Exploring a nanobody interface with a DUF493 protein

The target is a DUF493 domain-containing protein from Bacteroidota.

Target sequence: MEDLEALLGRLREKLSEQSWPDVYFFKFIVPTDNEKIGMIYAMFDDSADIQMHESKSNKYTSVSIKTVMIDVESILDIYRKASKIEGIISL

Starting nanobody, numbered sequentially along the chain: QVQLVESGGGLVQPGGSLRLSCAASRSISSNNPMGWYRQAPGKERESVASHFPGGKLYYADSVKGRFTISRDNAKNTVYLQMNSLKPEDTAVYYCTTVDRSEWETSWGQGTQVTVSS

Modelled complex:
Amino acid sequence: MEDLEALLGRLREKLSEQSWPDVYFFKFIVPTDNEKIGMIYAMFDDSADIQMHESKSNKYTSVSIKTVMIDVESILDIYRKASKIEGIISL
Amino acid sequence: QVQLVESGGGLVQPGGSLRLSCAASRSISSNNPMGWYRQAPGKERESVASHFPGGKLYYADSVKGRFTISRDNAKNTVYLQMNSLKPEDTAVYYCTTVDRSEWETSWGQGTQVTVSS
Repeated sequence: MEDLEALLGRLREKLSEQSWPDVYFFKFIVPTDNEKIGMIYAMFDDSADIQMHESKSNKYTSVSIKTVMIDVESILDIYRKASKIEGIISL
Repeated sequence: QVQLVESGGGLVQPGGSLRLSCAASRSISSNNPMGWYRQAPGKERESVASHFPGGKLYYADSVKGRFTISRDNAKNTVYLQMNSLKPEDTAVYYCTTVDRSEWETSWGQGTQVTVSS
């Protein structure tokens, strides 16, 4: 289970090809649970545009975030935090 | 660390109503979600209702249409209006928020709600 840092390393290389600050889009899918959804919201401030949509069965919720990120490391830190949420899928 | 204090619980007959309040010890940013969980004896806790930033709301299927969550940011308080109460609503109700600075859930002490004749 060393996959996270390998994935982040590849993402760092890709994101370093562009200039920051810039707009970045996050999308997460979690089992529908208010604590999990709340933890996603708490990673971002009021300037972020956050939309959530429940699946037809209400079993899963997608959370889409459009926000300005100041650098590559701040983006990677969001993914590291997100990875601690049980059942999350980071897209 | 924020402290949350619930009030408004009690004994009520089936079909009755209660309003729970949860006051935070200090100002909570409008982008901090606040919500209510409940736990009956011998059961796992379950989410009841949440108030997310931007006024987005969540309700458990078992309470939808009967319970209403609301929030007064100026008073650092979240409310749960519980109508048409049923015996299965009997539980300890906990107020929660995610503490932004520590990125972990803060819980109140809980308030007992008992629905019985």

All structures and effects described here are computed predictions, plausible but untested by experiment.

What happens when the binder takes Y58R/T105V, in CDR2 and CDR3? The predicted effect is neutral, so the starting design remains the incumbent, the best design so far. Y58 rests against the target's T32 and N34, whereas arginine forms a salt bridge with its E54. Valine lacks the hydroxyl through which T105 hydrogen-bonds to target E35, but it still touches that residue and reaches target M39. Gains and losses may cancel, or neither change may matter much.

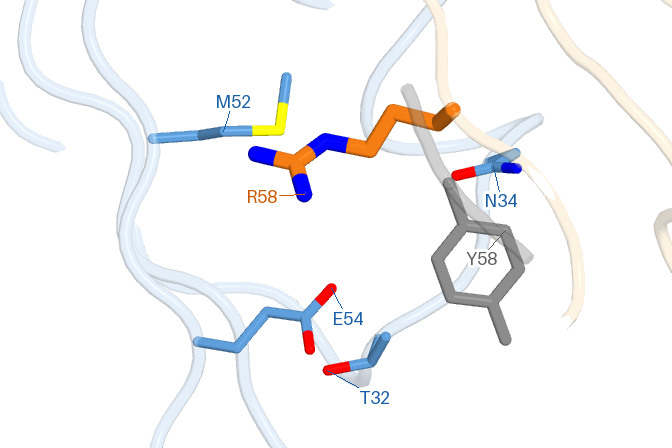
Y58R near target T32, N34 and E54, with the old side chain in gray, the new one in orange and target residues in blue. In every panel, a dashed line is a polar contact in that particular model; the text follows the consensus of the predictions, so the two can differ.

How does F52N, in CDR2, fare? It is expected to reduce affinity. The phenylalanine lies against the target's N34, I37 and M52, and with asparagine the binder cannot be placed reliably. A small polar amide is probably a poor partner for the hydrophobic side chains of I37 and M52.

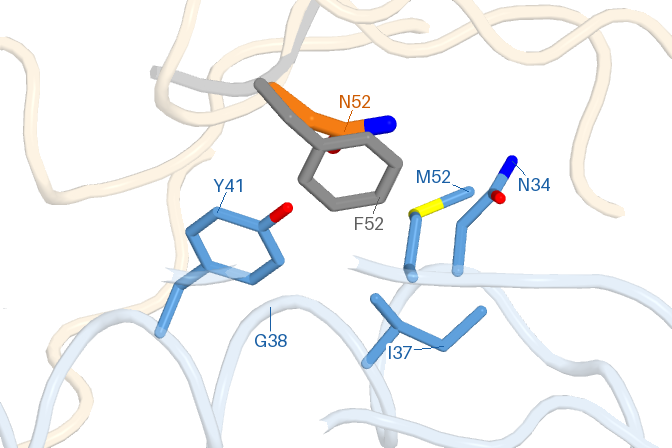
F52N overlaid on the incumbent's pose, beside target N34, I37 and M52.

What about serine at the same position, F52S? This variant also underperforms in silico, and its binding arrangement is uncertain. Serine is smaller still and could cover little of the surface under the ring, which supports the idea that this patch needs a well-fitting nonpolar partner.

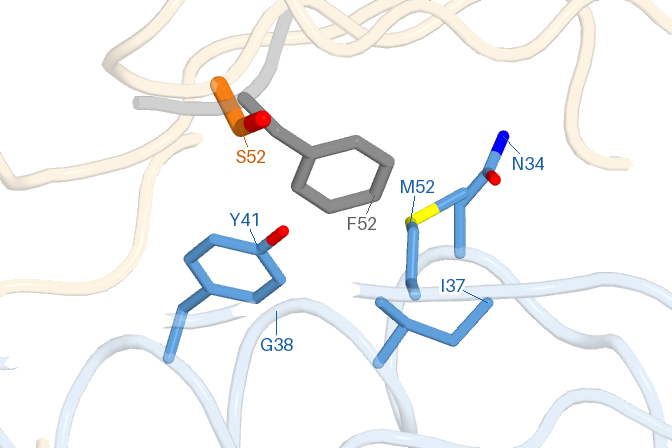
F52S superimposed on the incumbent's pose, with target I37, Y41 and M52.

What does the CDR2 pair S50H/P53I do? It makes a poorer predicted binder. In the incumbent, S50 hydrogen-bonds to target N34 and P53 leans on target Y41, while the variant has no dependable pose. Histidine may crowd N34, or losing proline may reshape the loop, but the two changes cannot be judged separately.

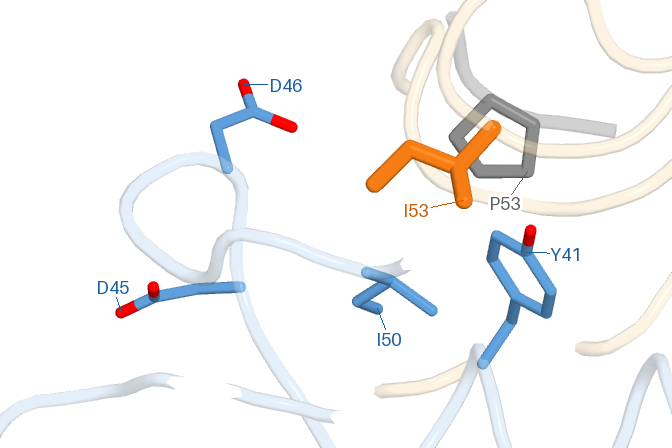
P53I placed on the incumbent's pose, near target Y41, D45, D46 and I50.

Does Y58S, which trades a ring for a short side chain, make a difference? Predicted binding is about the same, and the incumbent stays. The tyrosine's packing against target T32 and N34 gives way to a hydrogen bond with N34. Binder position 58 appears more tolerant than position 52, perhaps because its polar surroundings offer several ways to interact.

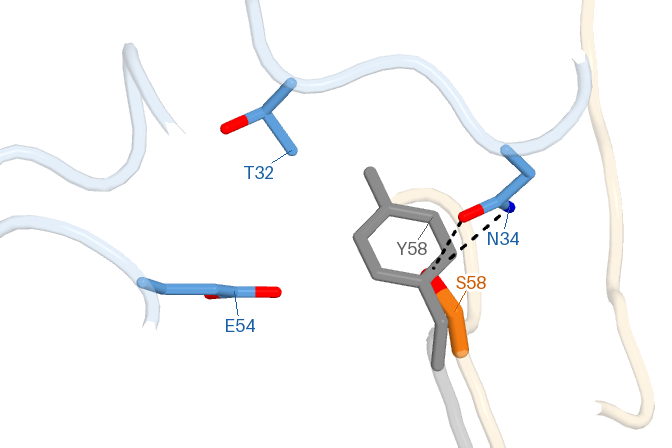
Y58S with target T32, N34 and E54.

How does the binder respond to P53A/R100S, in CDR2 and CDR3? The predicted effect is negative. P53 normally meets target Y41, while R100 lies along target A42 and D45 and hydrogen-bonds to the backbone of target F44. The variant's placement is too doubtful to show what replaces these contacts. Two smaller side chains may leave this end of the target helix less well covered, though either change could be responsible.

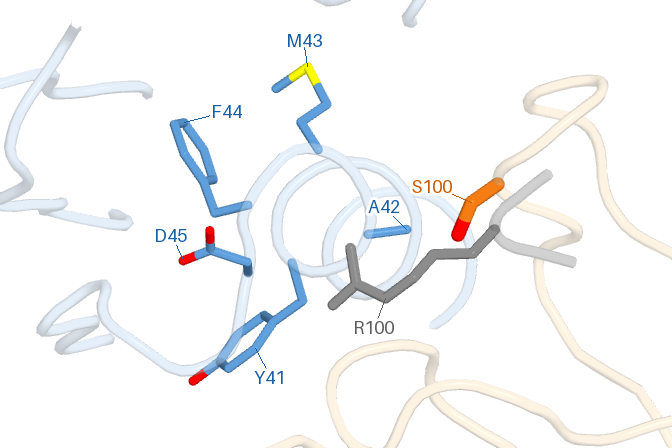
R100S beside target A42, F44 and D45.

What follows from N31F, in CDR1? Expected affinity is essentially unchanged, and the change is not kept. Asparagine both touches and hydrogen-bonds to target D46, and phenylalanine retains only the packing. That hydrogen bond may be worth little, as is common when water can supply an alternative.

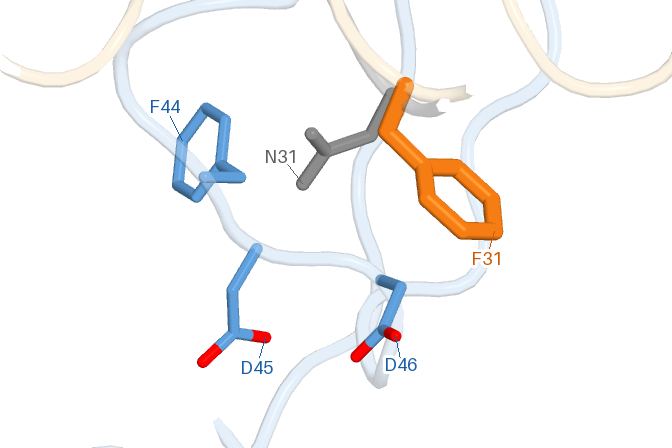
N31F near target F44, D45 and D46.

And S30R, one position earlier in the loop? It performs on a par with the incumbent in silico and is set aside. Neither serine nor arginine keeps a lasting contact with the target, which probably explains why the added charge has so little effect. Elsewhere, binder Y58 picks up a contact with target E54, to no evident advantage.

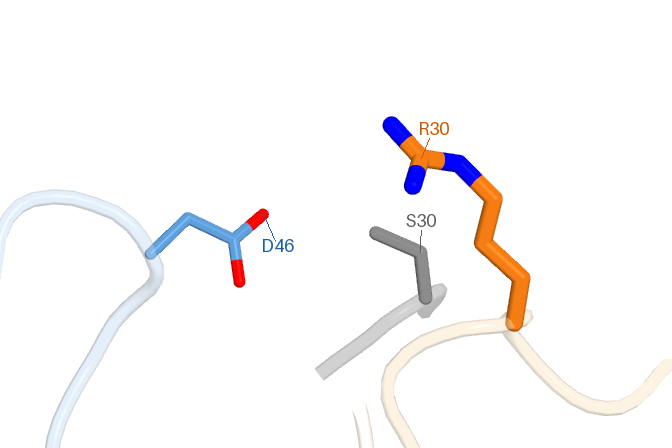
S30R shown with target D46.

What comes of P33S, also in CDR1? It is expected to enhance affinity greatly, and this variant becomes the incumbent. Proline sits against target G38, whereas serine only grazes it, so the local contact does not explain the gain.

Other differences appear in the binder's framework. W36 gains a backbone hydrogen bond to target N34, Y37 now presses against target D33, and S47 hydrogen-bonds to that same aspartate. Meanwhile, target N34 loses its hydrogen bond from binder S50 and its contact with binder F52. Proline restricts the backbone, so removing it may let the nanobody settle differently against the start of the target helix.

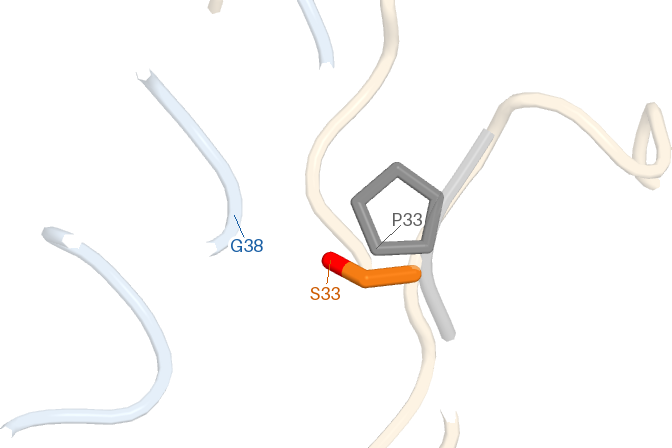
P33S next to target G38.

With S33 in place, what is the effect of F52W? The variant is a far poorer predicted binder. In the incumbent, F52 fits among the target's I37, G38, Y41 and M52, but with tryptophan no convincing arrangement emerges. Both residues are aromatic, so size or shape is the likely problem, with the double ring perhaps too large for the space.

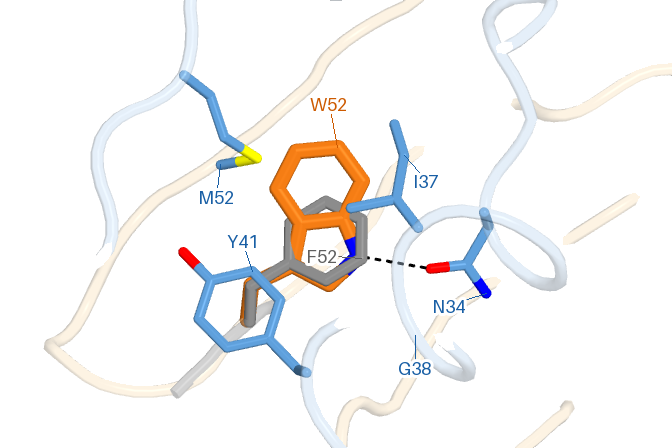
F52W among target I37, G38, Y41 and M52.

How does tryptophan do further along CDR2, as Y58W? It outperforms the incumbent in silico and is carried forward with P33S. Like the tyrosine it replaces, it rests on target T32 and E54, and it adds a hydrogen bond to E54. The indole ring offers both a broad surface and an NH donor, which plausibly suits a neighboring glutamate. Binder K56 also gains a hydrogen bond to the backbone of target I50, while binder K64 loses a salt bridge with target E54, so the effect may not be wholly local.

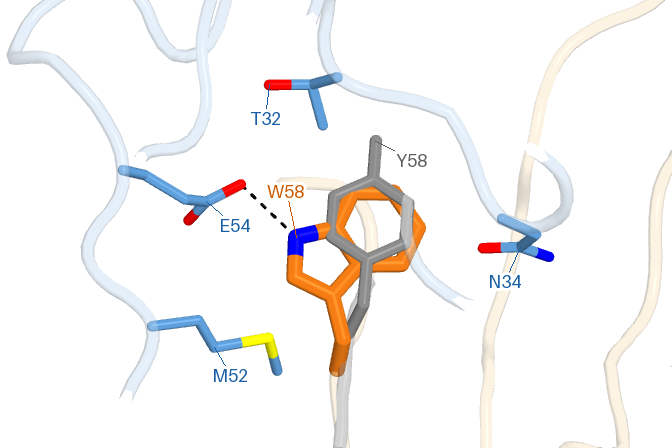
Y58W with target T32, N34, M52 and E54.

What does R100I do in CDR3? Its predicted effect is strongly negative. Arginine contacts target A42 and D45 and the backbone of target F44, whereas the isoleucine variant cannot be positioned with any certainty. Isoleucine branches close to the backbone and may fit badly here or distort the loop. This result alone cannot distinguish the cost of removing arginine from that of introducing isoleucine.

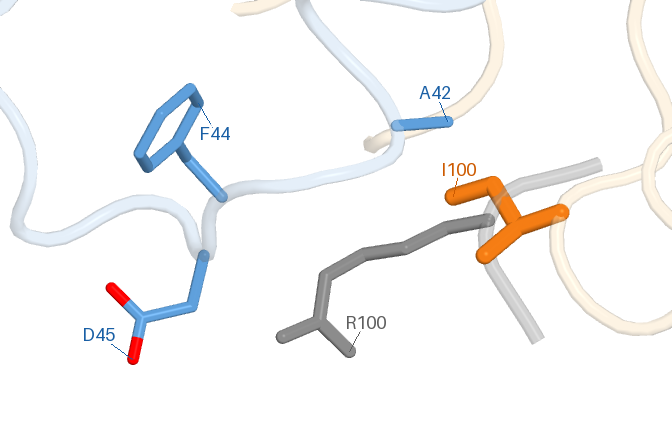
R100I near target A42, F44 and D45.

Where does the CDR2 combination F52S/L57F lead? It underperforms by a wide margin in silico. L57 only brushes target M52 in the incumbent, while F52 engages target I37, G38, Y41 and M52. The variant has no trustworthy pose. Since F52S was already unfavorable alone, losing that ring is the likelier cause, and a phenylalanine at position 57 does not make up for it.

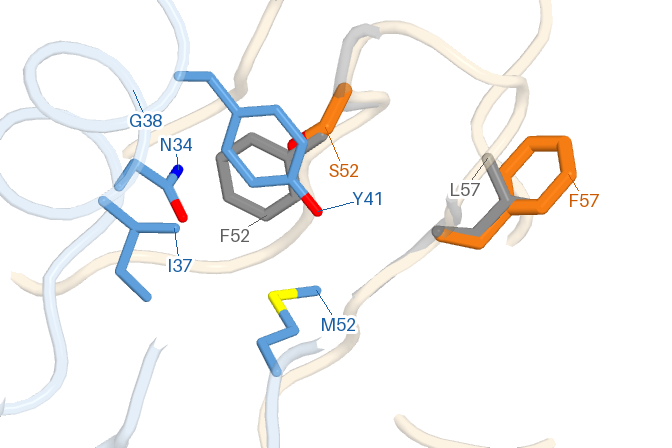
F52S/L57F laid over the incumbent's pose, with target I37, G38, Y41 and M52.

What happens with T105Y, in CDR3? It is expected to reduce affinity sharply. Threonine touches and hydrogen-bonds to target E35. Tyrosine gives up that bond, makes one to the backbone of target N34, and spreads over target E35, G38 and M39. Elsewhere, binder R45 gains a salt bridge with target E35 and binder W58 reaches target N34, while binder R100 loses touch with target D45.

The contacts do not readily account for so large a drop. Valine also lacked the bond to E35 and was tolerated alongside Y58R, so the bulk of tyrosine against the helix is a more plausible cause. Additional contacts need not mean a better fit.

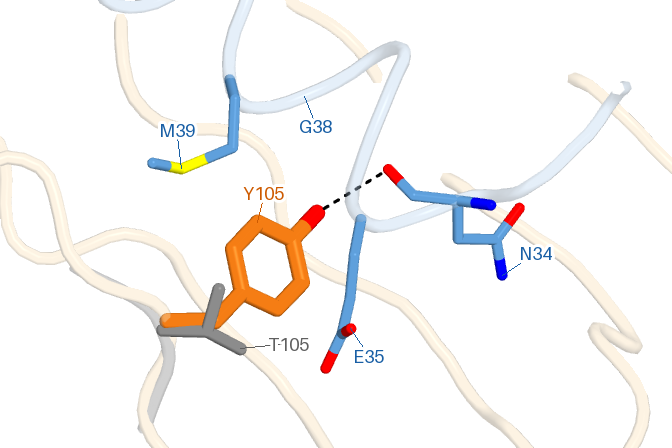
T105Y beside target N34, E35, G38 and M39.

How do two leucines, F52L/R100L, perform? They make a much poorer predicted binder, with an unresolved binding arrangement. One replaces the ring lying on target I37, G38, Y41 and M52, and the other replaces the arginine beside target A42, F44 and D45. Leucine is hydrophobic but cannot reproduce a flat aromatic face, and its branched side chain may be awkward at position 100. Both positions have been sensitive to single changes, so neither can take the blame alone.

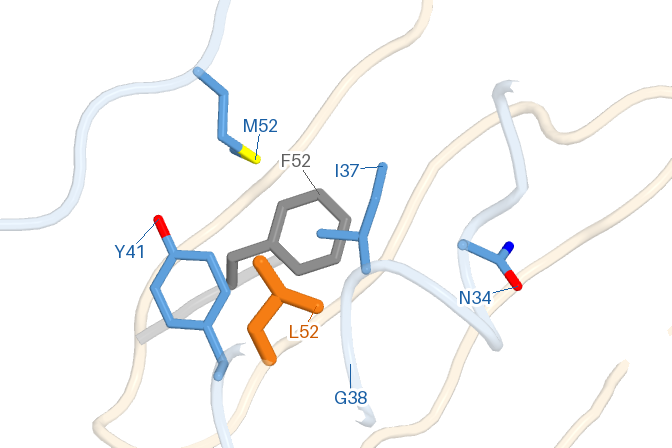
F52L with target I37, G38, Y41 and M52.

What is the result of N31L/R100A, in CDR1 and CDR3? The predicted effect is positive, and this variant becomes the incumbent. N31 by now hardly reaches target D46, whereas leucine lies against both D45 and D46. Alanine keeps the contact with target A42 but gives up arginine's packing on target D45 and its hydrogen bond to the backbone of target F44.

Arginine is therefore dispensable in this setting, which suggests that the trouble with isoleucine was its shape. Leucine may take over the surface that arginine vacates on D45, though neither change was tried alone and the credit belongs to the pair.

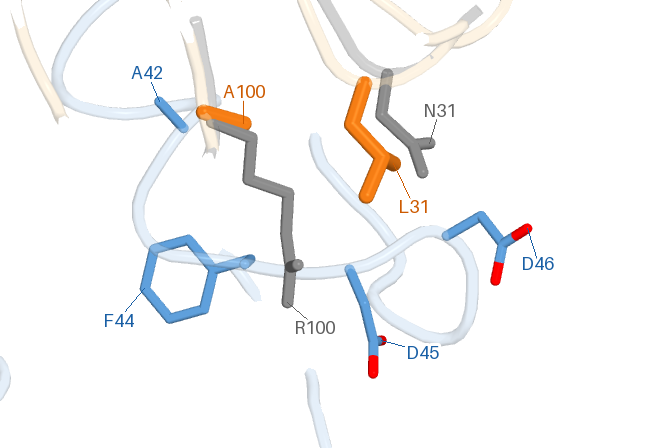
N31L/R100A near target A42, F44, D45 and D46.

The best design overall carries N31L/P33S/Y58W/R100A. It is a far better predicted binder than the starting nanobody, and its interface is modelled with confidence.

Final sequence: QVQLVESGGGLVQPGGSLRLSCAASRSISSLNSMGWYRQAPGKERESVASHFPGGKLWYADSVKGRFTISRDNAKNTVYLQMNSLKPEDTAVYYCTTVDASEWETSWGQGTQVTVSS

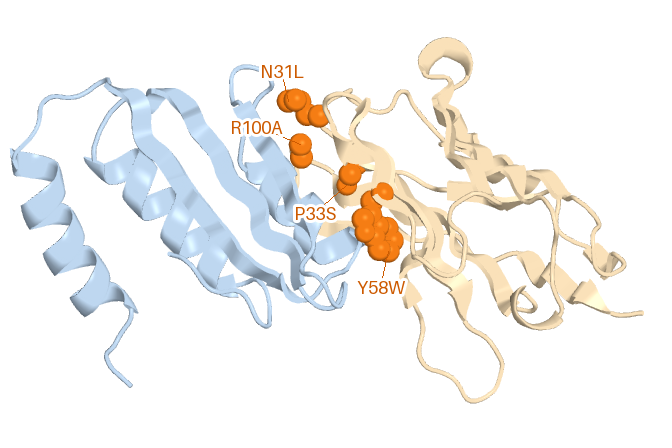
The whole final complex, with the target in pale blue, the binder in pale orange and the side chains that differ from the start as orange spheres.

What, then, does this target want from a binder? The predictions favor nonpolar cover along the helix running from target N34 to M43. Binder F52 meets target I37, G38, Y41 and M52, and every variant that replaced it fared worse. Binder P53 rests on target Y41, and binder V98 on target G38 and M39. Binder W103 spans target M39, A42, M43, K81, K84 and I85. V98 and W103 were never varied, so their importance is inferred from contacts alone.

Around this core, the predictions favor hydrogen-bonding partners. Framework residues W36, Y37, S47 and A49 engage the target's D33 to E35 stretch, binder T105 bonds to target E35, and binder K56 to target I50 and Q51. Serine is strongly preferred over proline at binder position 33, tryptophan at 58 both covers and bonds to target E54, and leucine at 31 paired with alanine at 100 suits the surface around target A42, D45 and D46.

The computed results argue against small polar residues or tryptophan at binder position 52, isoleucine at 100 and tyrosine at 105. They also suggest caution in replacing binder S50 or P53, although those were changed only in pairs.